# Mutations in a nanobody directed at an iron-only hydrogenase system regulator

A glutamate on a helix of the target, an iron-only hydrogenase system regulator from Bacillota, is the meeting point for all three CDR loops of the starting nanobody. The site spans this helix and a neighbouring strand. Every structure described here, and every statement about binding, comes from computation rather than measurement.

Target sequence: MAQGIFVVGILVDDRANHGPEVQSVLTRFGSTILSRNGIPDPTRSRGIITVTMQSEREDSEKLAAELQGIEGVRARVIHLGDALN

Starting nanobody: QVQLVESGGGSVQAGGSLRLSCAASGSVSSIHYMAWFRQAPGKGREGVAVIFRSGAHRDAVKGRFTISQDNAKNTLYLQMNSLKPEDTAMYYCAAVKESGEYSLDLDESEFDYWGQGTQVTVSS

Here is the predicted structure of the unmutated complex.
């Protein structure tokens, strides 16, 4: 498959306990990640992470599967288009 | 449109195994990923496992159930080992169509197509 651009939105409940595992997963996919941005949500004790990837679609699927295997983590992936020129 | 037909359910004693199948037909190229759900009597539907066509997957029931697929046959499987009476439920195959976005939350509201279900009964 051709490479694409994917945006991954991640919600991390109980971020003190689950955040480190999420960061470990993101580090393993680091070669595909163009940027990541995190914002705390102190009203719900959670983290909000946005990741932009340039990868095969399969990599975005693997990332989503690994993230959502972590307790208290939800993720949604949006395919924005083909890889940047 | 996509049709999903489950099979392989039945009665088994605790400790036993079953393999469920789900045959997909119709516009199968429009399917992005598939899942198994189950519904015990008096309970809501809960997600069991999900798999992408690529093979990336999220298995659920504490390492006892394994989702797999045969893309050439458009068939989804659920291998169920070390079955317990608590696994007694109607098991449903479900699928999500391609849309440019996705989530693996195993939320039944995200799934576009559903099979009729196959009953699994585990006796002690």
């Amino acid at each position: 498959m051709a490479q694409g651009i994917f945006v991954v939105g991640i919600l991390v409940d109980d971020r003190a306990n689950h955040g480190p595992e999420v960061q470990s997963v993101l580090t393993r996919f680091g070669s595909t990640i163009l940027s990541r941005n995190g914002i705390p949500d102190p009203t719900r004790s959670r983290g909000i992470i946005t990741v932009t990837m340039q990868s095969e679609r399969e990599d975005s699927e693997k990332l989503a599967a690994e993230l959502q295997g972590i307790e208290g983590v939800r993720a949604r992936v949006i395919h924005l288009g083909d890889a940047l020129n | 449109q996509v049709q999903l037909v489950e099979s392989g359910g039945g009665s088994v004693q605790a400790g036993g195994s079953l393999r469920l199948s789900c045959a997909a037909s119709g516009s199968v190229s429009s399917i992005h990923y598939m899942a198994w759900f189950r519904q015990a009597p008096g309970k809501g539907r809960e997600g069991v496992a999900v798999i992408f066509r690529s093979g990336a997957h999220r298995d659920a029931v504490k390492g006892r159930f394994t989702i797999s697929q045969d893309n050439a046959k458009n068939t989804l499987y659920l291998q169920m080992n070390s079955l317990k009476p608590e696994d007694t439920a109607m098991y449903y195959c479900a699928a999500v169509k391609e849309s440019g976005e996705y989530s693996l939350d195993l939320d039944e509201s995200e799934f576009d197509y559903w099979g009729q279900g196959t009953q699994v009964t585990v006796s002690s």

Residues are numbered sequentially along each chain, not by an antibody scheme. The glutamate is target Glu61; the helical part of the site runs from Arg57 to Gly69, and the strand from Arg74 to His79. All mutations are in the nanobody, and each variant is compared with the parent sequence, the best design up to that point.

1. With proline in place of Leu104 in CDR3, predicted affinity increases. The leucine lies against target Ala65 and makes a backbone hydrogen bond to target Gln68, whereas proline rests on Ala64, Ala65 and Gln68. Nanobody Ser103 gains a hydrogen bond to Gln68, although Tyr102 loses its bonds to the helix backbone. A compact ring probably suits this shallow alanine surface and may stiffen the loop. Pro104 enters the parent sequence.

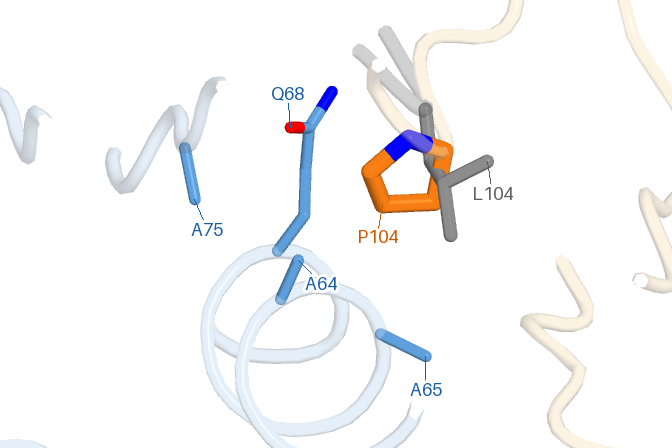
Proline in place of Leu104 beside target Ala64, Ala65 and Gln68, with the old side chain gray, the new one orange and target residues blue. Only one of the repeated predictions is pictured each time, with dashes for its possible hydrogen bonds; the text counts only contacts that most of the models share.

2. Leucine in place of Tyr102 in CDR3 lowers predicted affinity sharply. The tyrosine bridges helix and strand, touching target Arg57, Glu61 and Val77, hydrogen bonding to Ser60 and pairing its backbone with that of Val77. The variant cannot be placed reliably on the target, which suggests that leucine fills this space poorly compared with a flat ring.

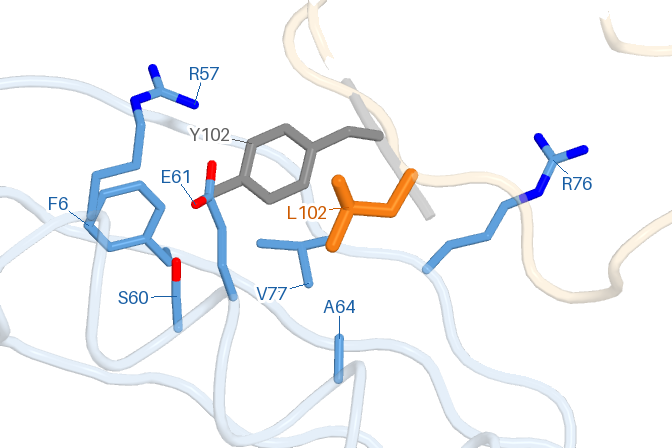
Leucine in place of Tyr102, with target Arg57, Ser60, Glu61 and Val77.

3. Threonine in place of Ser99 and valine in place of Tyr102, both in CDR3, give a much lower predicted affinity. No dependable binding geometry emerges. Ser99 only grazes target Arg57, so the loss of the ring is the likelier cause, though the two mutations are not separated.

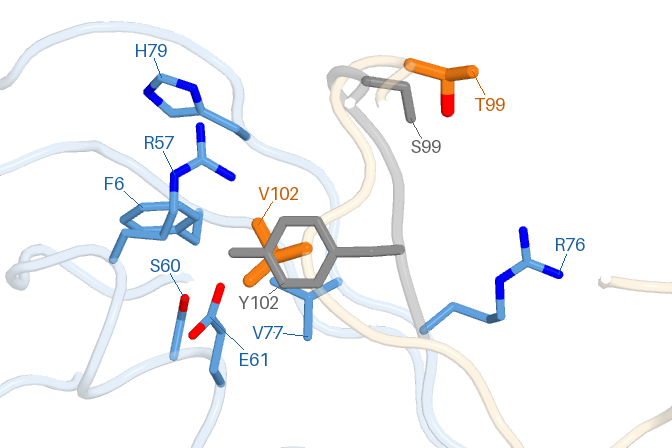
Valine in place of Tyr102 and threonine in place of Ser99, near target Arg57, Glu61 and Val77.

4. Predicted affinity is higher with serine in place of His32 in CDR1 and aspartate in place of Gly100 in CDR3. Serine keeps the histidine's hydrogen bond to target Arg57, but gives up its packing there and its bond to Glu61. Aspartate preserves the backbone pairing with target His79. No new contact explains the gain, and neither mutation can be credited alone. Both are carried forward.

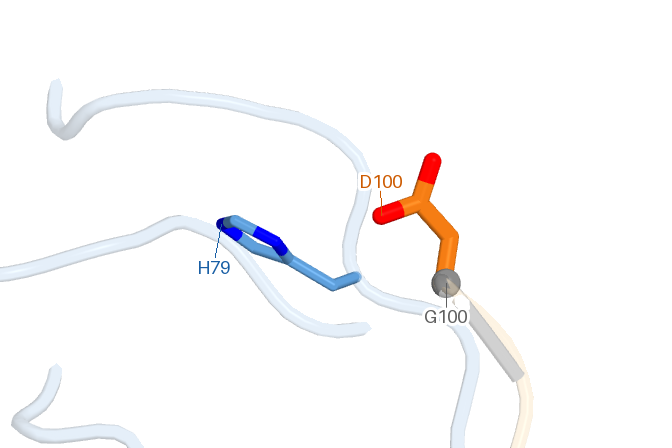
Aspartate in place of Gly100 beside target His79.

5. This variant has asparagine in place of Phe52 and leucine in place of Arg53 in CDR2, along with phenylalanine in place of Tyr102. Predicted affinity decreases steeply, and the position of the nanobody becomes uncertain. In the parent, Phe52 covers target Glu61, Arg53 hardly reaches it, and Tyr102 hydrogen bonds to target Ser60. Exchanging the ring at 52 for a small polar group is a plausible cause, but it is not tested alone.

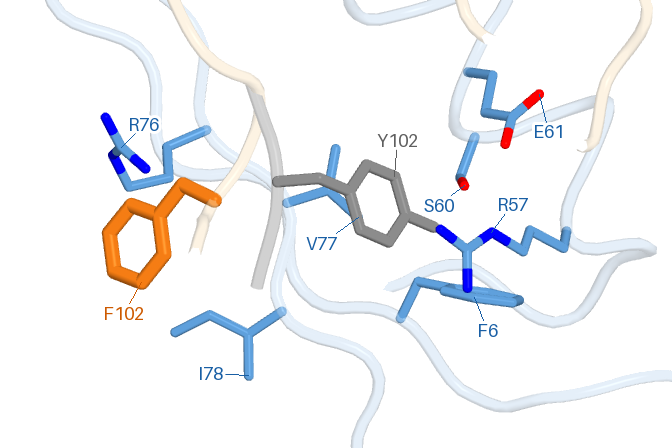
Phenylalanine in place of Tyr102, overlaid on the parent's pose, with target Arg57, Ser60, Glu61 and Val77.

6. Methionine in place of Tyr102, combined with proline in place of Asp105 in CDR3, makes predicted affinity far lower. The modelled complex is too uncertain for its contacts to be read. The mutations remove both the ring and an acidic side chain that hydrogen bonds to target Gln68 and forms a salt bridge with Arg76. Consecutive prolines might also distort the loop.

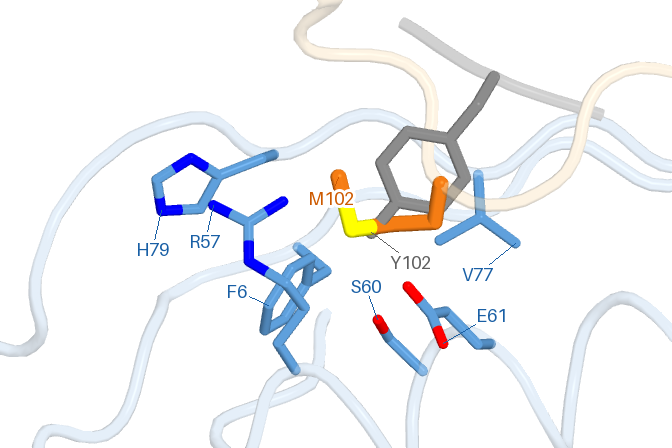
Methionine in place of Tyr102 among target Arg57, Ser60, Glu61 and Val77.

7. With leucine in place of Phe52, glycine in place of Ala56 and arginine in place of Tyr102, predicted affinity decreases greatly. No trustworthy complex is obtained. Both rings are gone, as is the CDR2 methyl group that touches target Glu61 and Lys62, and the new arginine would bring positive charge close to target Arg57. Any of these could contribute.

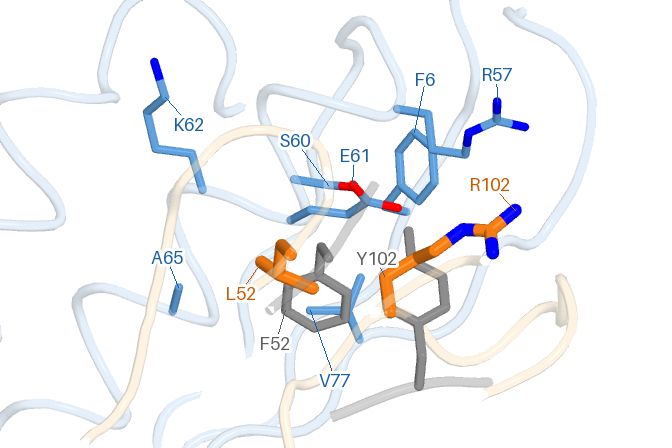
Arginine in place of Tyr102 and leucine in place of Phe52, with target Arg57, Glu61, Lys62 and Val77.

8. Valine in place of Phe52 causes a large decrease in predicted affinity. Valine still touches target Glu61, but nanobody Ser54 loses a hydrogen bond to that residue, Ala56 loses contact with it, and Ser32 no longer bonds to target Arg57. New contacts from Ser54, Ser99 and Pro104 do not compensate. The phenyl ring seems to cover the glutamate's aliphatic stem and keep neighbouring residues seated.

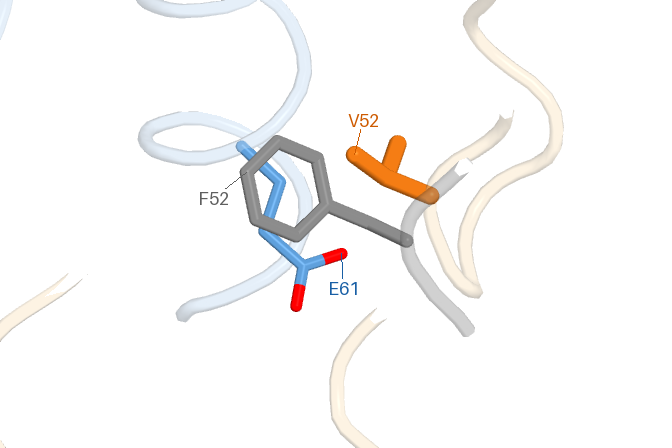
Valine in place of Phe52 beside target Glu61.

9. Predicted affinity is much lower with phenylalanine in place of Arg58 in CDR2 and isoleucine in place of Tyr102. Phe58 lies over target Gln68 and Gly69, giving up the arginine's hydrogen bond to the Gln68 backbone. Isoleucine keeps the contacts with target Arg57 and Val77 but cannot bond to Ser60. Nanobody Ser32 and Glu98 both lose their polar links to Arg57, although Ser99 gains one. A branched side chain at 102 may support this region poorly, but the mutation at 58 could share the blame.

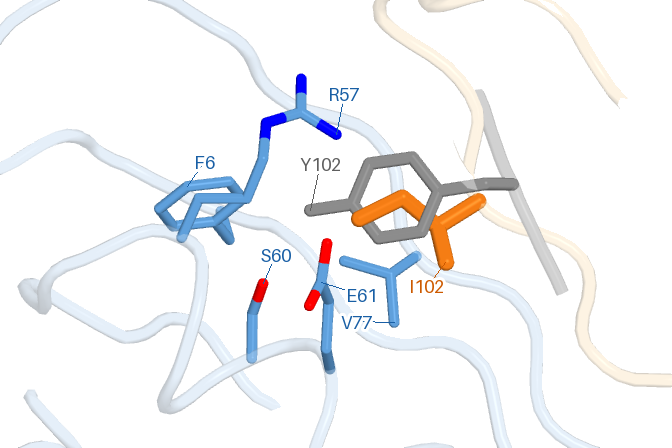
Isoleucine in place of Tyr102, with target Arg57, Ser60, Glu61 and Val77.

10. Lysine in place of Arg53, tyrosine in place of Arg58 and phenylalanine in place of Tyr102 together increase predicted affinity. Lys53, like the arginine, only skims target Glu61. Tyr58 trades the hydrogen bond to the target Gln68 backbone for a ring lying over Gln68 and Gly69. Phe102 loses the bond to target Ser60, but nestles against Arg57, Ser60, Glu61 and Val77 and keeps the backbone pairing. The hydroxyl is thus dispensable in this setting, which points to the CDR2 mutations as the trouble in variant 5. The gain belongs to the set, and all three join the parent sequence.

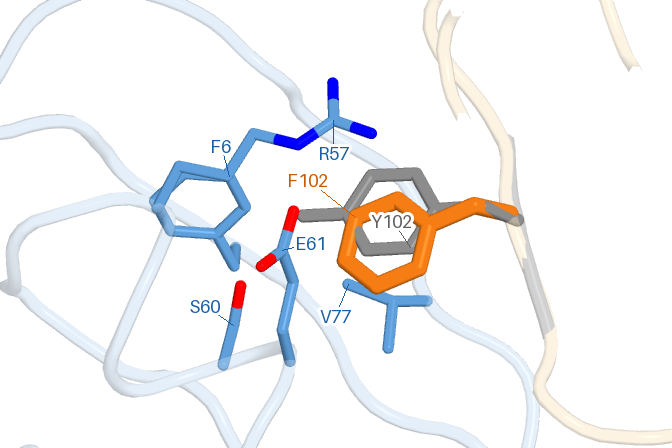
Phenylalanine in place of Tyr102 among target Arg57, Ser60, Glu61 and Val77.

11. Aspartate in place of Ser32 leaves predicted affinity essentially unchanged. The hydrogen bond to target Arg57 becomes a salt bridge, while nanobody Glu98 loses its own bridge to that arginine. One acidic partner apparently just replaces another, and the parent keeps serine.

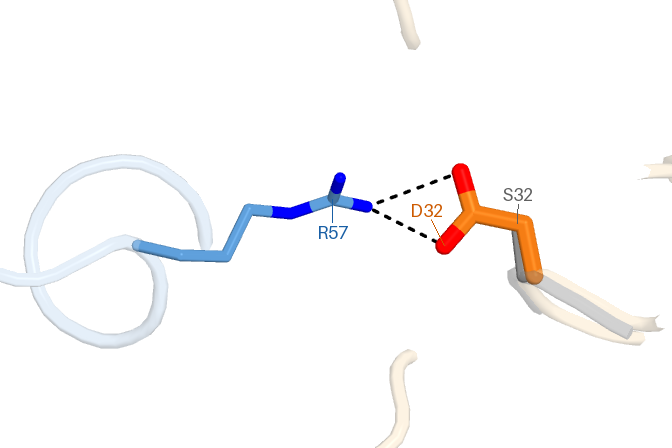
Aspartate in place of Ser32 beside target Arg57.

12. With isoleucine in place of Pro104, predicted affinity is far lower. Isoleucine leaves target Ala65 and reaches Leu67, Arg74 and Ala75, adding backbone hydrogen bonds to Gln68 and Ala75. Meanwhile nanobody Phe102 slips off target Arg57 and Ser60, and the Glu98 salt bridge breaks. The broader local contact seems to come at the price of shifting CDR3.

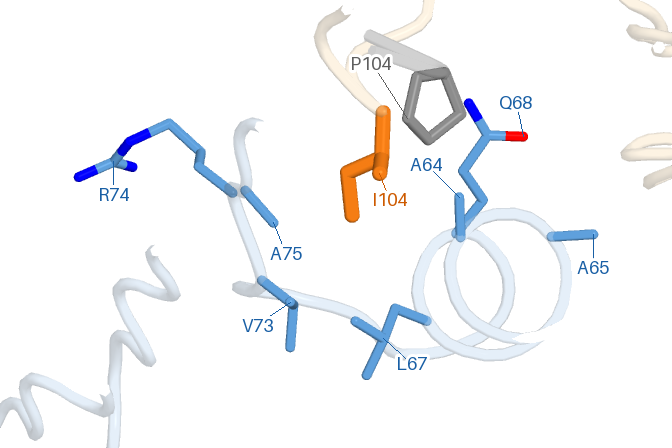
Isoleucine in place of Pro104, with target Ala64, Leu67, Gln68, Arg74 and Ala75.

13. Threonine in place of Ser103 in CDR3 decreases predicted affinity. Both residues hydrogen bond to the backbone of target Ala75 and lie against Arg76, so the contacts do not explain the result. The extra methyl group may crowd the loop.

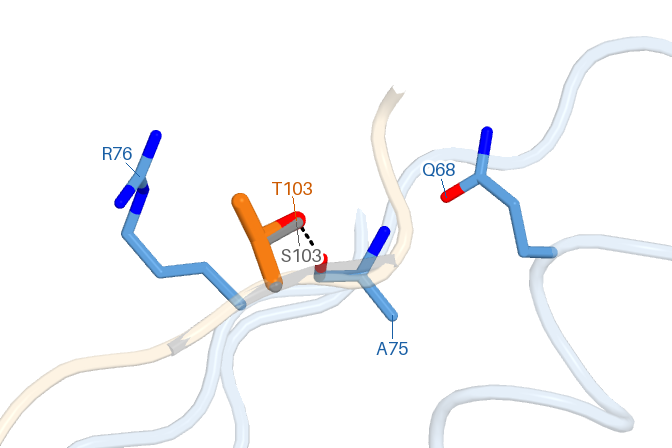
Threonine in place of Ser103 near target Gln68, Ala75 and Arg76.

14. Predicted affinity is lower with aspartate in place of Glu101 in CDR3. The salt bridge to target Arg76 survives, but the shorter side chain rests on Ile78 instead of along the arginine, and nanobody Glu98 loses its bridge to target Arg57. Reach appears to matter as well as charge.

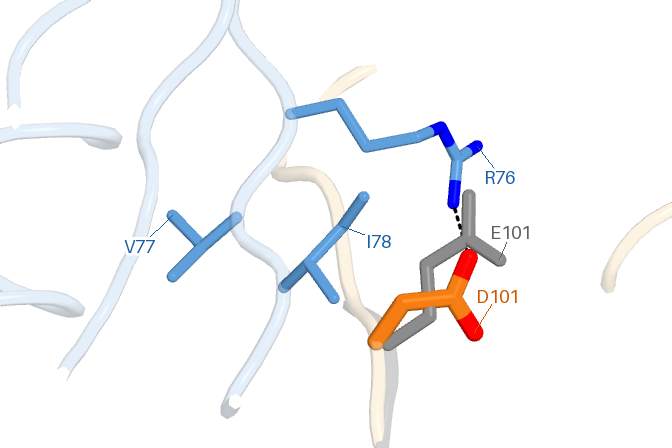
Aspartate in place of Glu101, with target Arg76, Val77 and Ile78.

15. Valine in place of Glu101 and phenylalanine in place of Ser103 reduce predicted affinity greatly. Valine touches target Ile78 but cannot pair with Arg76, and phenylalanine meets Arg76 without the serine's hydrogen bond to Ala75. The salt bridges of nanobody Glu98 and Glu110 also disappear, and Pro104 leaves target Ala65. Taken together, nonpolar groups seem a poor match for this charged stretch of strand.

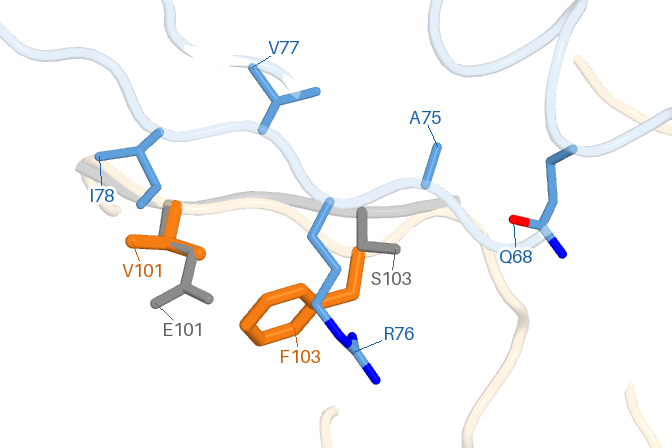
Phenylalanine in place of Ser103 and valine in place of Glu101, along target Ala75, Arg76 and Ile78.

16. With tyrosine in place of Asp100, predicted affinity stays about level. Either residue pairs with target His79 through the backbone, which may be why such different side chains perform alike. Asp100 is retained.

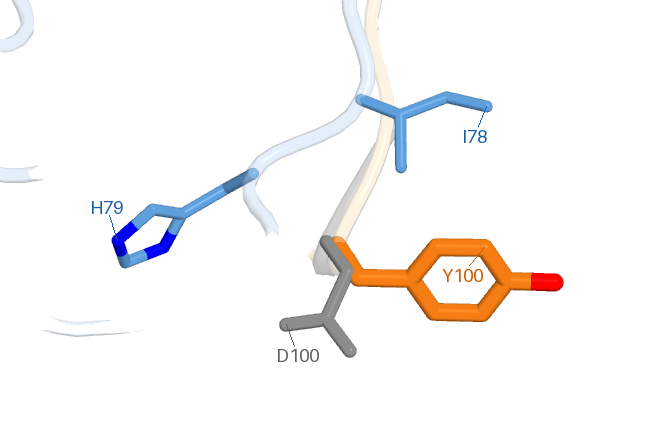
Tyrosine in place of Asp100 near target Ile78 and His79.

17. Arginine in place of Phe52, aspartate in place of Glu98 and glycine in place of Pro104 bring a large decrease in predicted affinity. The nanobody finds no well-defined position. The variant removes the ring over target Glu61, shortens the CDR3 acid that reaches Arg57, and puts a flexible residue over Ala64 and Ala65. Their separate effects are unresolved.

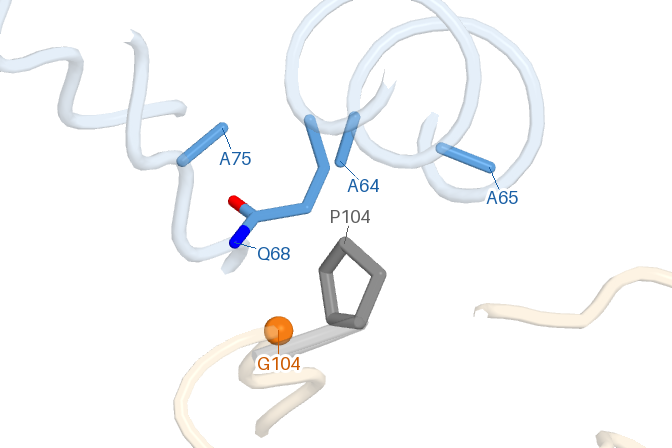
Glycine in place of Pro104, with target Ala64, Ala65 and Gln68.

18. Leucine in place of Asp100 and threonine in place of Asp105 lower predicted affinity. The backbone pairing with target His79 persists, and residue 105 remains at the fringe of target Gln68 and Arg74, now also brushing Ala75. These contacts offer little explanation, though losing two negative charges near an arginine-bearing strand may play a part.

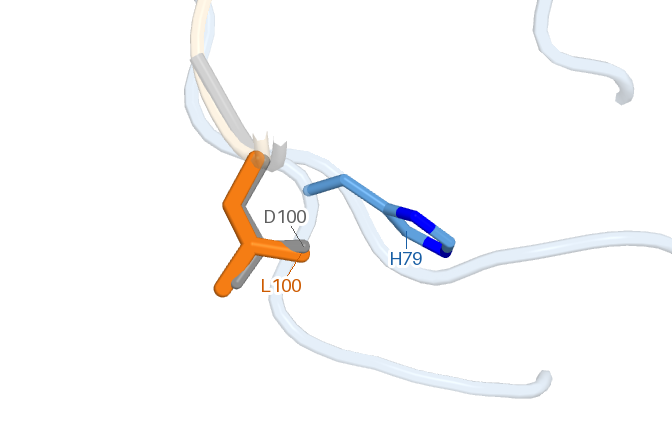
Leucine in place of Asp100 beside target His79.

The best design is variant 10, which carries Ser32, Lys53, Tyr58, Asp100, Phe102 and Pro104. Its predicted affinity is much higher than that of the starting nanobody, and its interface is modelled with confidence.

Final nanobody: QVQLVESGGGSVQAGGSLRLSCAASGSVSSISYMAWFRQAPGKGREGVAVIFKSGAHYDAVKGRFTISQDNAKNTLYLQMNSLKPEDTAMYYCAAVKESDEFSPDLDESEFDYWGQGTQVTVSS

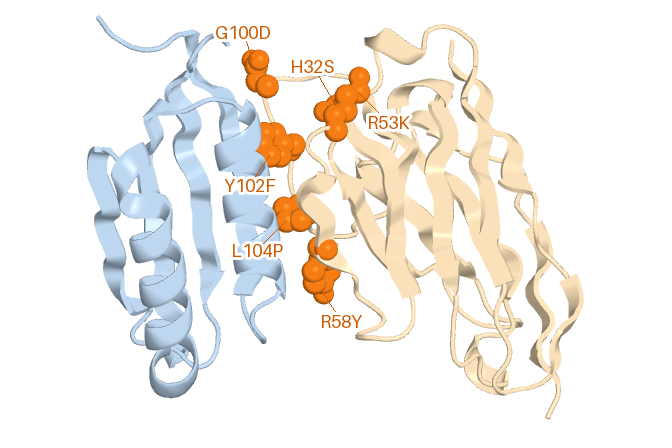
The final complex, with the target pale blue, the nanobody pale orange and side chains that differ from the start as orange spheres.

Against this target, the predictions favor a CDR3 that pairs its backbone with the strand, at target Val77 and His79, while aromatic rings cover the helix. Nanobody position 102 needs such a ring between helix and strand: phenylalanine or tyrosine serves, and every variant with a non-aromatic residue there has far lower predicted affinity. Phe52 is favored over target Glu61, flanked by Ser54 and Ala56. Proline at 104 suits target Ala64 and Ala65, and the best design lays Tyr58 across target Gln68 and Gly69.

The predictions also favor polar partners for the target's arginines: nanobody Ser32 and Glu98 for Arg57, and Glu101 and Glu110 for Arg76, with a small serine at 103 bonding to the Ala75 backbone. Position 32 also accepts aspartate, and position 100 accepts tyrosine. The changes to avoid are removing the ring at 52 or 102, shortening Glu101, enlarging Ser103, and adding bulk at 104 that gains local contacts while displacing the rest of the loop.